The target is a bacterial chlorite dismutase family protein.

Target sequence: MTMIGRTYSSGREPNLEEWLLNKPLQNALNPDFPWAIWYPLRRNPEFYRLEHRERGRILGEHAMLGRSYAADGHASDIRLACFGLDTNDNEFVIGLVGPDLYPLSRLIQDMRSTEQTTKYIESLGPFFIGKVRQRFATCF

Starting nanobody, numbered sequentially: QVQLQESGGGLVQAGGSLRLSCAVSGIKDSLPSAYWYRQAPGKQRELVAIIYSNKSKSYADSAKGRFTISRDNTKNTVYLQMDNLKPEDTAVYYCNAFAFIKSYWGQGTQVTVSS

Here is the predicted structure of the unmutated complex.
Amino acid sequence: MTMIGRTYSSGREPNLEEWLLNKPLQNALNPDFPWAIWYPLRRNPEFYRLEHRERGRILGEHAMLGRSYAADGHASDIRLACFGLDTNDNEFVIGLVGPDLYPLSRLIQDMRSTEQTTKYIESLGPFFIGKVRQRFATCF
Amino acid sequence: QVQLQESGGGLVQAGGSLRLSCAVSGIKDSLPSAYWYRQAPGKQRELVAIIYSNKSKSYADSAKGRFTISRDNTKNTVYLQMDNLKPEDTAVYYCNAFAFIKSYWGQGTQVTVSS
Repeated sequence: MTMIGRTYSSGREPNLEEWLLNKPLQNALNPDFPWAIWYPLRRNPEFYRLEHRERGRILGEHAMLGRSYAADGHASDIRLACFGLDTNDNEFVIGLVGPDLYPLSRLIQDMRSTEQTTKYIESLGPFFIGKVRQRFATCF
Repeated sequence: QVQLQESGGGLVQAGGSLRLSCAVSGIKDSLPSAYWYRQAPGKQRELVAIIYSNKSKSYADSAKGRFTISRDNTKNTVYLQMDNLKPEDTAVYYCNAFAFIKSYWGQGTQVTVSS
């Protein structure tokens, strides 16, 4: 199964090069993060009919949990937009990377109770779990 | 190993204030991110506030402007200052911390706001 996505900006990031290029690459190549969980998602159409502020509030709850795991060194993410790039019409592909598998699974469990996941996710998964066997320092 | 103990709940009139405390023991290094959750009868548990390990803070919309999370690293204690309390704030409040391999929860403290 192949999933294709691109890095993207919300328009609120202070440094676009850091957010779009450096951080995703650093997370993917970090030798301290041997564990990865990759999964696609699609939101239901009603999410996109919400007013901008309400949509931001819902995404903010999700982001609060993600930031706590990142601050504690448990998880980092790689977020890819798939609009028009995925044959199964998924909207995003998420990679969670970290030093241990349990915190990645626990973060996914915690996110299941958020408003986004309970009300506005139409499909979530399948989940692909792996441990890094080899890294290439340069993508050429 | 890691233990959390809440205190400071009680009965208070609408418009009043309470300060919840969460004493954390069994931590060798710096205190991890800490969370306050609440759960009213018949409702899902909801996140109220986070204080991150770098000491920055975030609040759920229901708490913004009324609640303040803080911590005292010398006492390993996390606080939730709750001001301008409303009857809809009535719930059991739980503190939570996540260490490397396990989530730790306190037993909860009841907050009841009368009109």

All structures and effects on binding described here come from computation, not experiment.

## Mutant 1

The starting nanobody, the first template, receives P32→R and F98→A. In CDR1, P32 grazes target D72; in CDR3, F98 lies against target Y69, H74, Y102, P103 and R106. This form is predicted to grip the target far less tightly. No reliable pose emerges. Alanine probably covers too little of that ring-rich patch, though the arginine may also contribute.

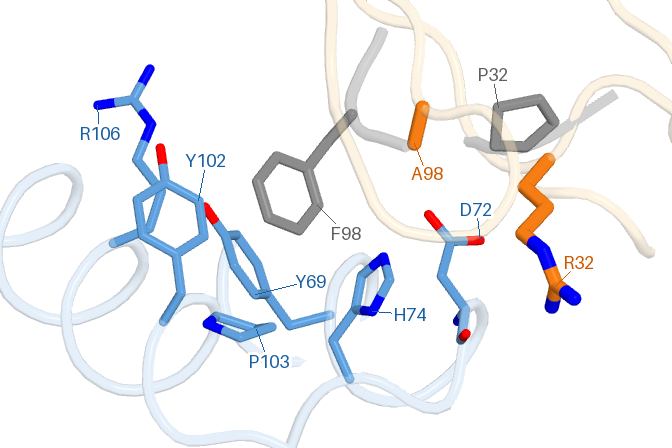
F98→A and P32→R overlaid on the template's pose near target Y69, D72 and H74, with old side chains gray, new ones orange and target residues blue. Here and below, any dashes link polar atoms that lie close in one sampled model; only those that persist from model to model count as bonds in the text.

## Mutant 2

Y52→D accompanies F98→M. Y52, in CDR2, hydrogen-bonds to target R67 and the M64 backbone, and rests against R67, S68 and A71. Introduced into the template, the pair produces a large predicted loss in binding. The model cannot place the binder with confidence. Removing both aromatic rings may cost too much contact surface.

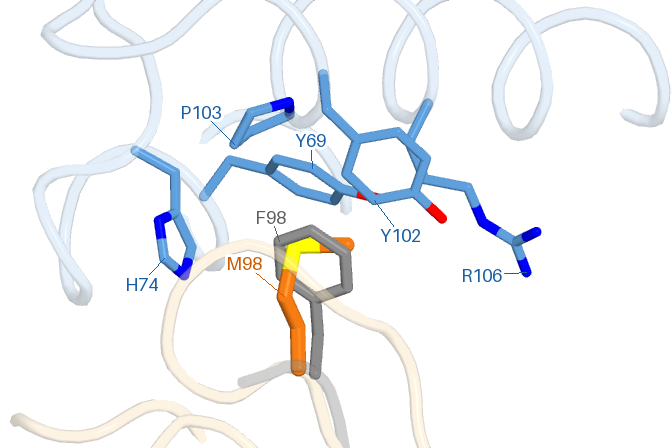
F98→M beside target Y69, H74, Y102, P103 and R106.

## Mutant 3

The replacements are S58→F, F100→K and K102→G. S58, in CDR2, touches target M64 and hydrogen-bonds to R67. In CDR3, F100 meets target D100 and K102 brushes target Y102. Together they seem to enhance predicted affinity greatly, and this mutant becomes the template.

The pose shifts. F58 lies against target E61, S113 and T114, K100 stays on target D100, and G102 remains peripheral. Binder Y35 leaves target S68 to contact R106 and hydrogen-bond with Y69 and D110, while binder S33 loses its backbone bond to target D72. The larger ring at 58 and a positive charge near an aspartate plausibly help, but no replacement is isolated.

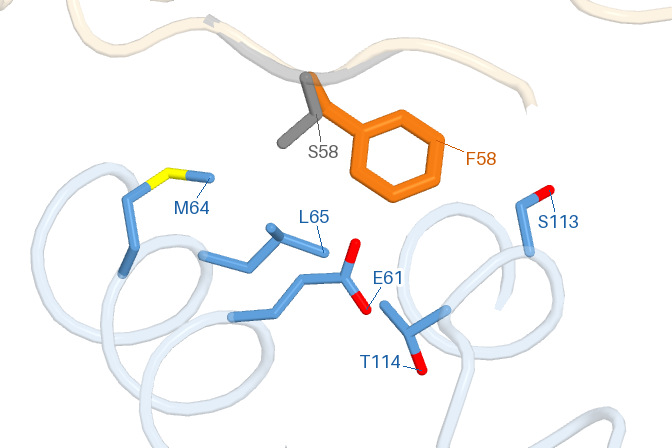
S58→F near target E61, S113 and T114, with the old binder overlaid on the new pose.

## Mutant 4

Y52→T and N54→K alter CDR2. Y52 now lies along target M64, L65, S68 and Y69 and hydrogen-bonds to D110; N54 bonds to target S68. The modelled grip is much weaker. T52 reaches only target S68 and A71, and K54 finds no lasting partner. In the shifted pose, binder Y37 bonds to target R106 and D110, but Y35 loses its contacts, suggesting an inadequate trade.

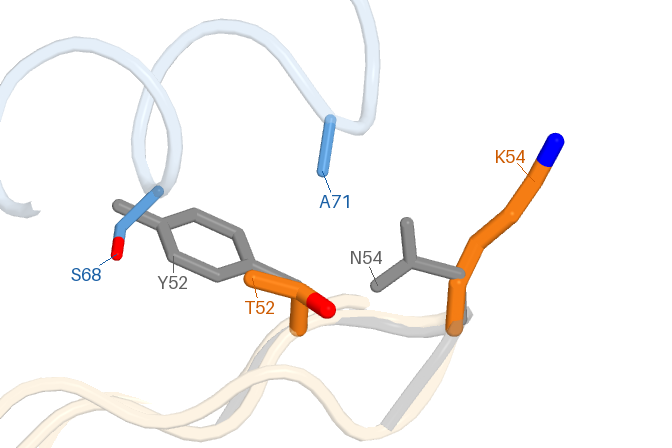
Y52→T and N54→K near target S68 and A71, with the old binder overlaid on the new pose.

## Mutant 5

This mutant combines Y35→V, G102→R and S103→A. Y35, in CDR1, engages target Y69, R106 and D110. G102 and S103 skim target Y102, and S103 also R106. The result is a steep loss in computed binding, with no dependable pose. Valine lacks tyrosine's reach and hydroxyl, and the new arginine might be repelled by target R106.

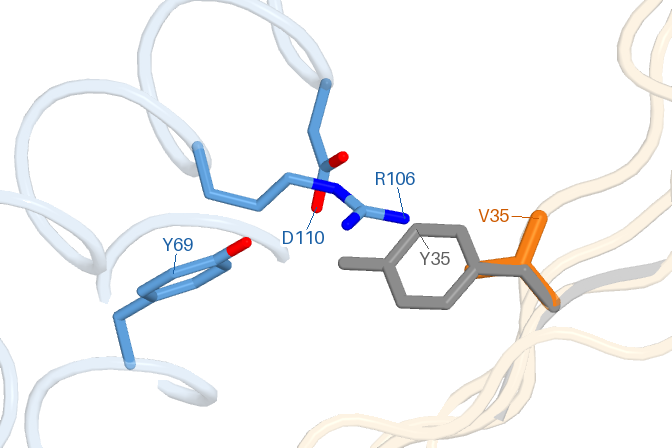
Y35→V overlaid on the template's pose beside target Y69, R106 and D110.

## Mutant 6

Y52→D and F98→V replace the rings lying on the target's M64–Y69 stretch and on the patch around its H74 and Y102. The pair seems to leave predicted affinity about intact, and the template stays.

The binder shifts: D52 touches target M64, S68 and A71, while V98 meets Y69 and H74, bonding to the latter through its backbone. Binder Y35 returns to target S68, and S33 regains its backbone bond to D72. This arrangement, resembling the starting one, may compensate for the missing rings.

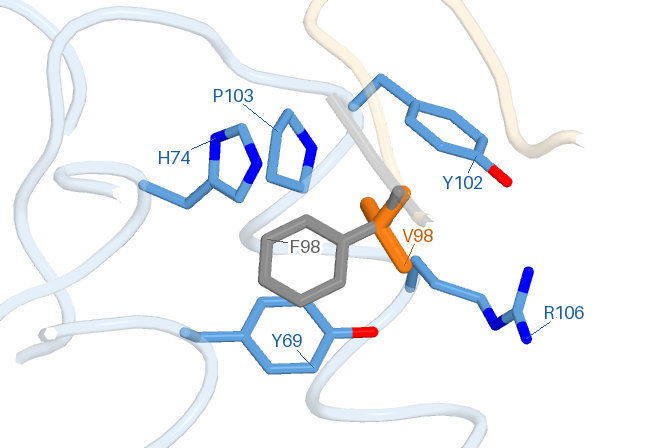
F98→V near target Y69 and H74, with the old binder overlaid on the new pose.

## Mutant 7

I50→V and S56→A trim CDR2 residues that touch target D110 and M64, respectively. This form is expected to grip about as tightly, and is not carried forward. V50 makes no persistent contact, while A56 still meets target M64. Neither the isoleucine's extra carbon nor the serine's hydroxyl appears essential.

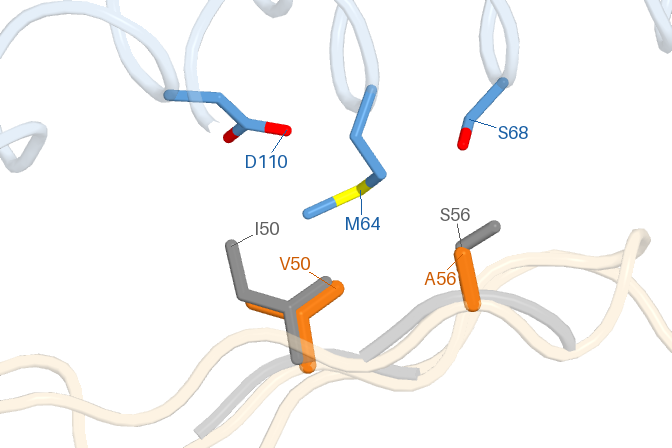
S56→A and I50→V near target M64, S68 and D110.

## Mutant 8

CDR3 receives N96→Y, F98→N and I101→L. N96 hydrogen-bonds to target R106, F98 covers the ring-rich patch, and I101 grazes target Y102. In the template, these produce a large predicted loss in binding. The binder's placement becomes uncertain. Tyrosine may crowd target R106, and polar asparagine is probably a poor match for the rings.

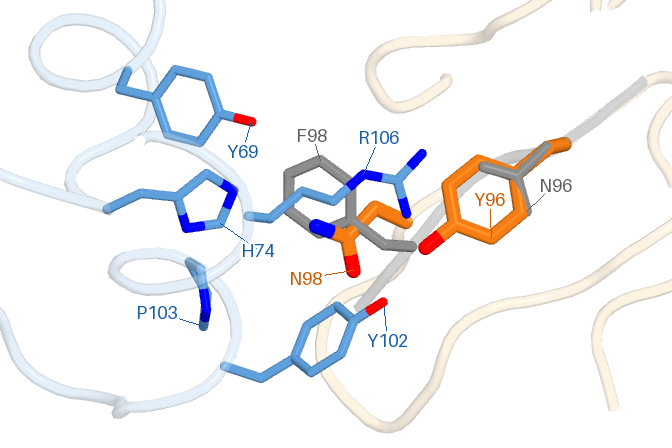
F98→N and N96→Y overlaid on the template's pose near target Y69, H74, Y102 and R106.

## Mutant 9

I50→Y is paired with G102→W. I50 contacts target D110, and G102 sits at the edge of target Y102. The pair seems to diminish computed affinity sharply, leaving no trustworthy pose. Either ring could be too bulky; position 50 accepts a smaller residue in mutant 7 but may lack room for a larger one.

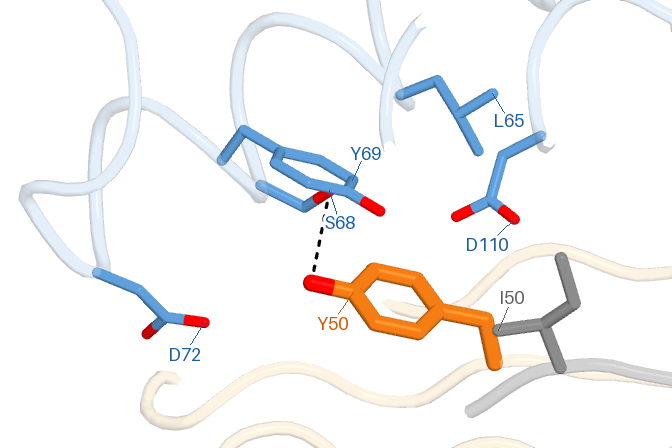
I50→Y among target L65, S68, Y69, D72 and D110.

## Mutant 10

N96→K and K100→N change the CDR3 partners of target R106 and D100, respectively. This form is predicted to hold the target far more loosely. No pose is well supported. The replacements put a positive charge beside an arginine and remove one beside an aspartate, and either could be costly.

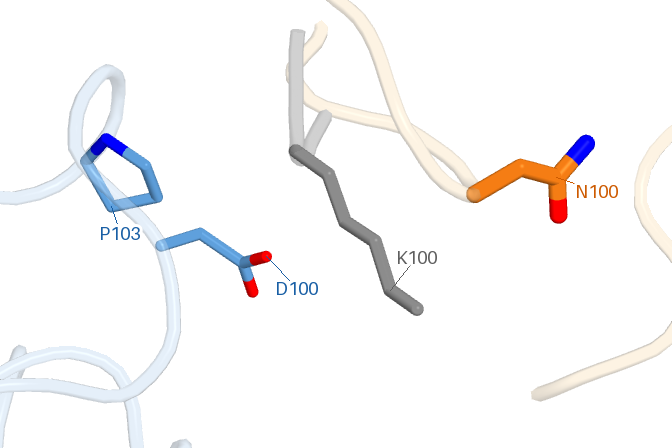
K100→N overlaid on the template's pose near target D100 and P103.

## Mutant 11

Y35→K and Y52→F replace two tyrosines that both contact target Y69 and hydrogen-bond to D110. Together they bring a heavy loss in modelled binding, and the complex has no convincing arrangement. Both hydroxyls are gone, which suggests that their bonds matter, although lysine may also sit badly near target R106.

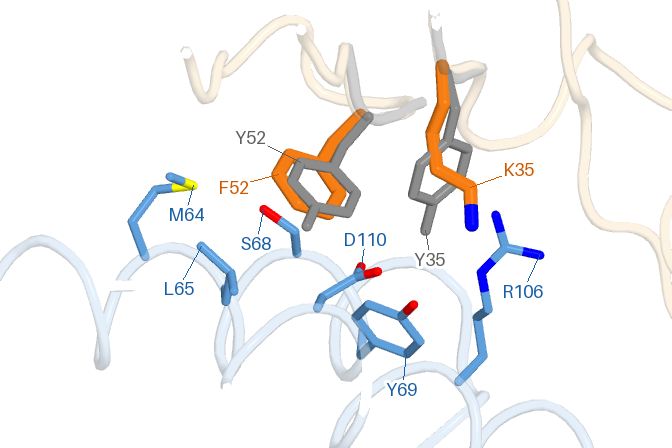
Y52→F and Y35→K overlaid on the template's pose near target Y69, R106 and D110.

## Mutant 12

G102→D and S103→H alter CDR3 residues that only skirt target Y102 and, for S103, R106. They seem to reduce predicted affinity severely. The binder adopts a different pose, with D102 forming a salt bridge to target R106 and H103 lacking a stable partner. The charge pair apparently cannot make up for abandoning the template's arrangement.

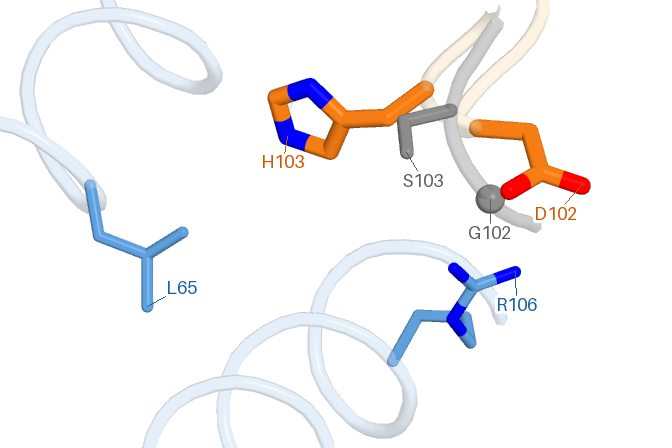
G102→D and S103→H near target L65 and R106, with the old binder overlaid on the new pose.

## Mutant 13

F98→M comes with A99→T. F98 occupies the ring-rich patch, while A99 lightly touches target Y102 and P103. This form is predicted to grip more tightly and becomes the template.

M98 retains target Y69, H74, Y102 and R106 but not P103, and T99 stays marginal. Framework residue Y37 gains a hydrogen bond to target R106. Flexible methionine may let the binder settle closer, though threonine's share is unknown. Mutant 2 also carries M98, but with D52 and the starting template, so context likely matters.

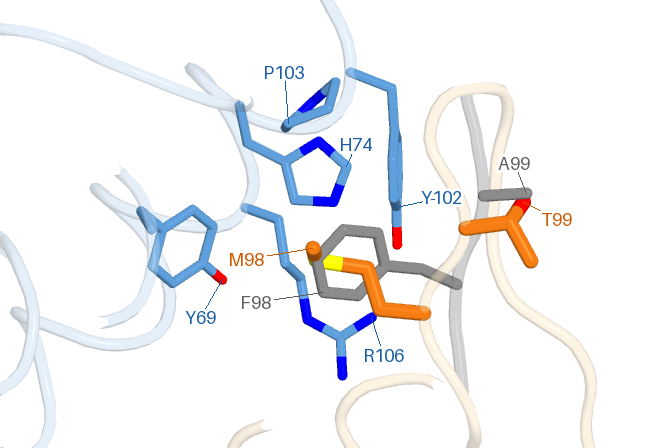
F98→M and A99→T beside target Y69, H74, Y102, P103 and R106.

## Mutant 14

The replacements are P32→L, S33→R and Y52→S. P32 now has no regular partner, S33 grazes target D72, and Y52 spans the target's M64–Y69 stretch and bonds to D110. They produce a large loss in predicted binding.

L32 reaches target H74, and R33 bonds to S68, touches Y69 and forms a salt bridge with D72. However, S52 only brushes the target, and binder N54 and S56 lose target S68 and M64. New CDR2 backbone bonds to target D72 apparently do not offset those losses.

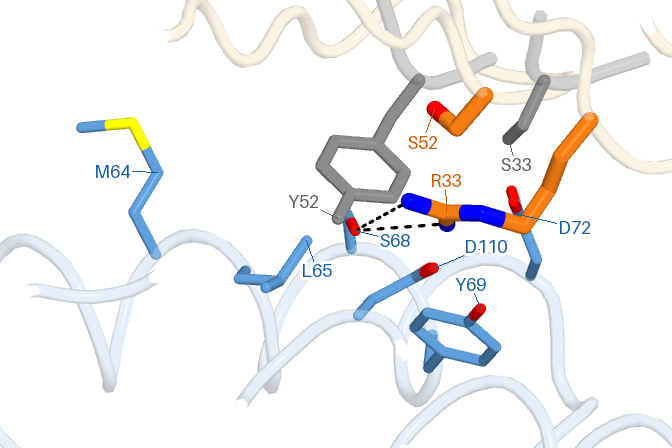
Y52→S and S33→R among target M64, L65, S68, Y69, D72 and D110.

## Mutant 15

D29→F, S33→R and S103→D change residues with little contact: D29 in CDR1 has no steady partner, S33 skims target D72, and S103 skims target Y102 and R106. The set seems to diminish computed affinity greatly. No credible pose results, and the template's contacts do not explain why.

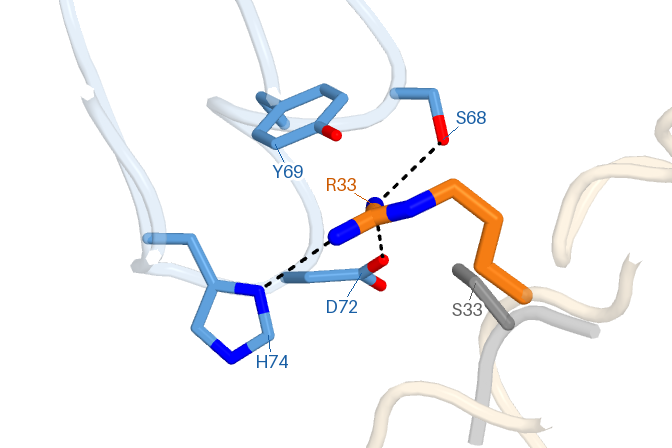
S33→R near target S68, Y69, D72 and H74.

## Mutant 16

K28→T joins S33→R and Y52→S. K28, in CDR1, has no lasting contact, S33 borders target D72, and Y52 ties the target's M64–Y69 stretch to D110. This form is expected to grip less tightly.

T28 stays unengaged. R33 bonds to target S68 and Y69 and forms salt bridges with D72 and D110, while binder K64 pairs with target E61. As in mutant 14, binder S52 makes scant contact, and N54 and S56 lose their partners. The added charge pairs may soften the loss without making up for it.

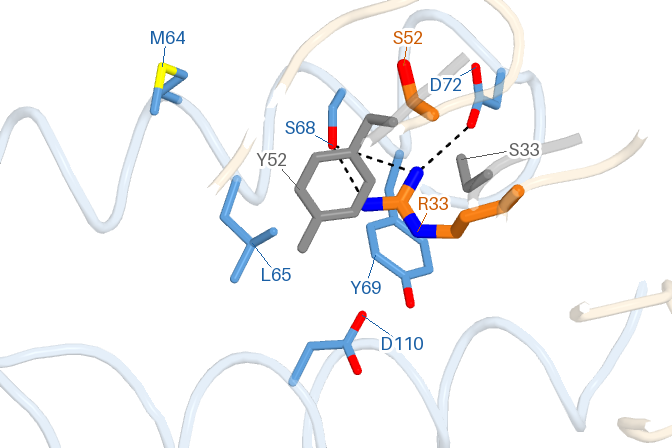
Y52→S and S33→R among target M64, L65, S68, Y69, D72 and D110.

## What the predictions favor

The best design is mutant 13, carrying S58→F, F98→M, A99→T, F100→K and K102→G. Its interface is confidently modelled, and its predicted binding is far stronger than the starting nanobody's.

Final sequence: QVQLQESGGGLVQAGGSLRLSCAVSGIKDSLPSAYWYRQAPGKQRELVAIIYSNKSKFYADSAKGRFTISRDNTKNTVYLQMDNLKPEDTAVYYCNAMTKIGSYWGQGTQVTVSS

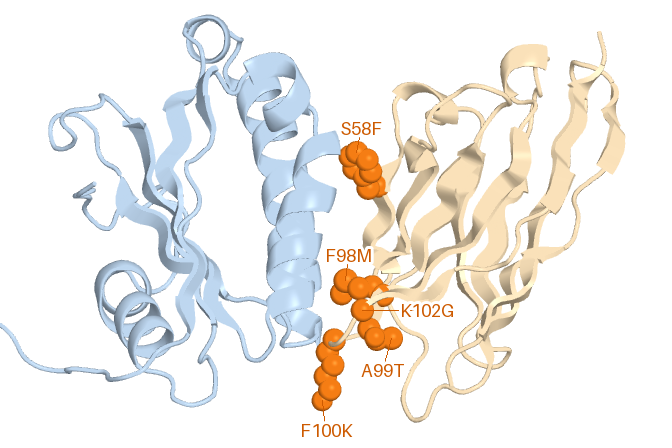
The final complex, with the target pale blue, the binder pale orange and side chains that differ from the start as orange spheres.

The predictions favor tyrosines at binder positions 35 and 52, whose rings cover the target's helical surface and whose hydroxyls reach its D110. Small polar residues at 53, 54 and 96 supply hydrogen bonds to target D72, S68 and R106, respectively, and binder Y37 also engages R106. Position 98 suits a sizeable hydrophobic side chain, such as methionine or phenylalanine, against target Y69, H74 and Y102. Phenylalanine at 58, lysine at 100 and glycine at 102 are favored as a set, while 50 and 56 tolerate slight trimming.

The predictions generally discourage replacing either central tyrosine, although D52 with V98 holds level in a shifted pose. They also argue against bulk at 50, large or charged residues at 96 and 102, arginine at 33, and salt bridges gained at the expense of existing contacts. These cautions rest on combined replacements, so individual effects remain uncertain.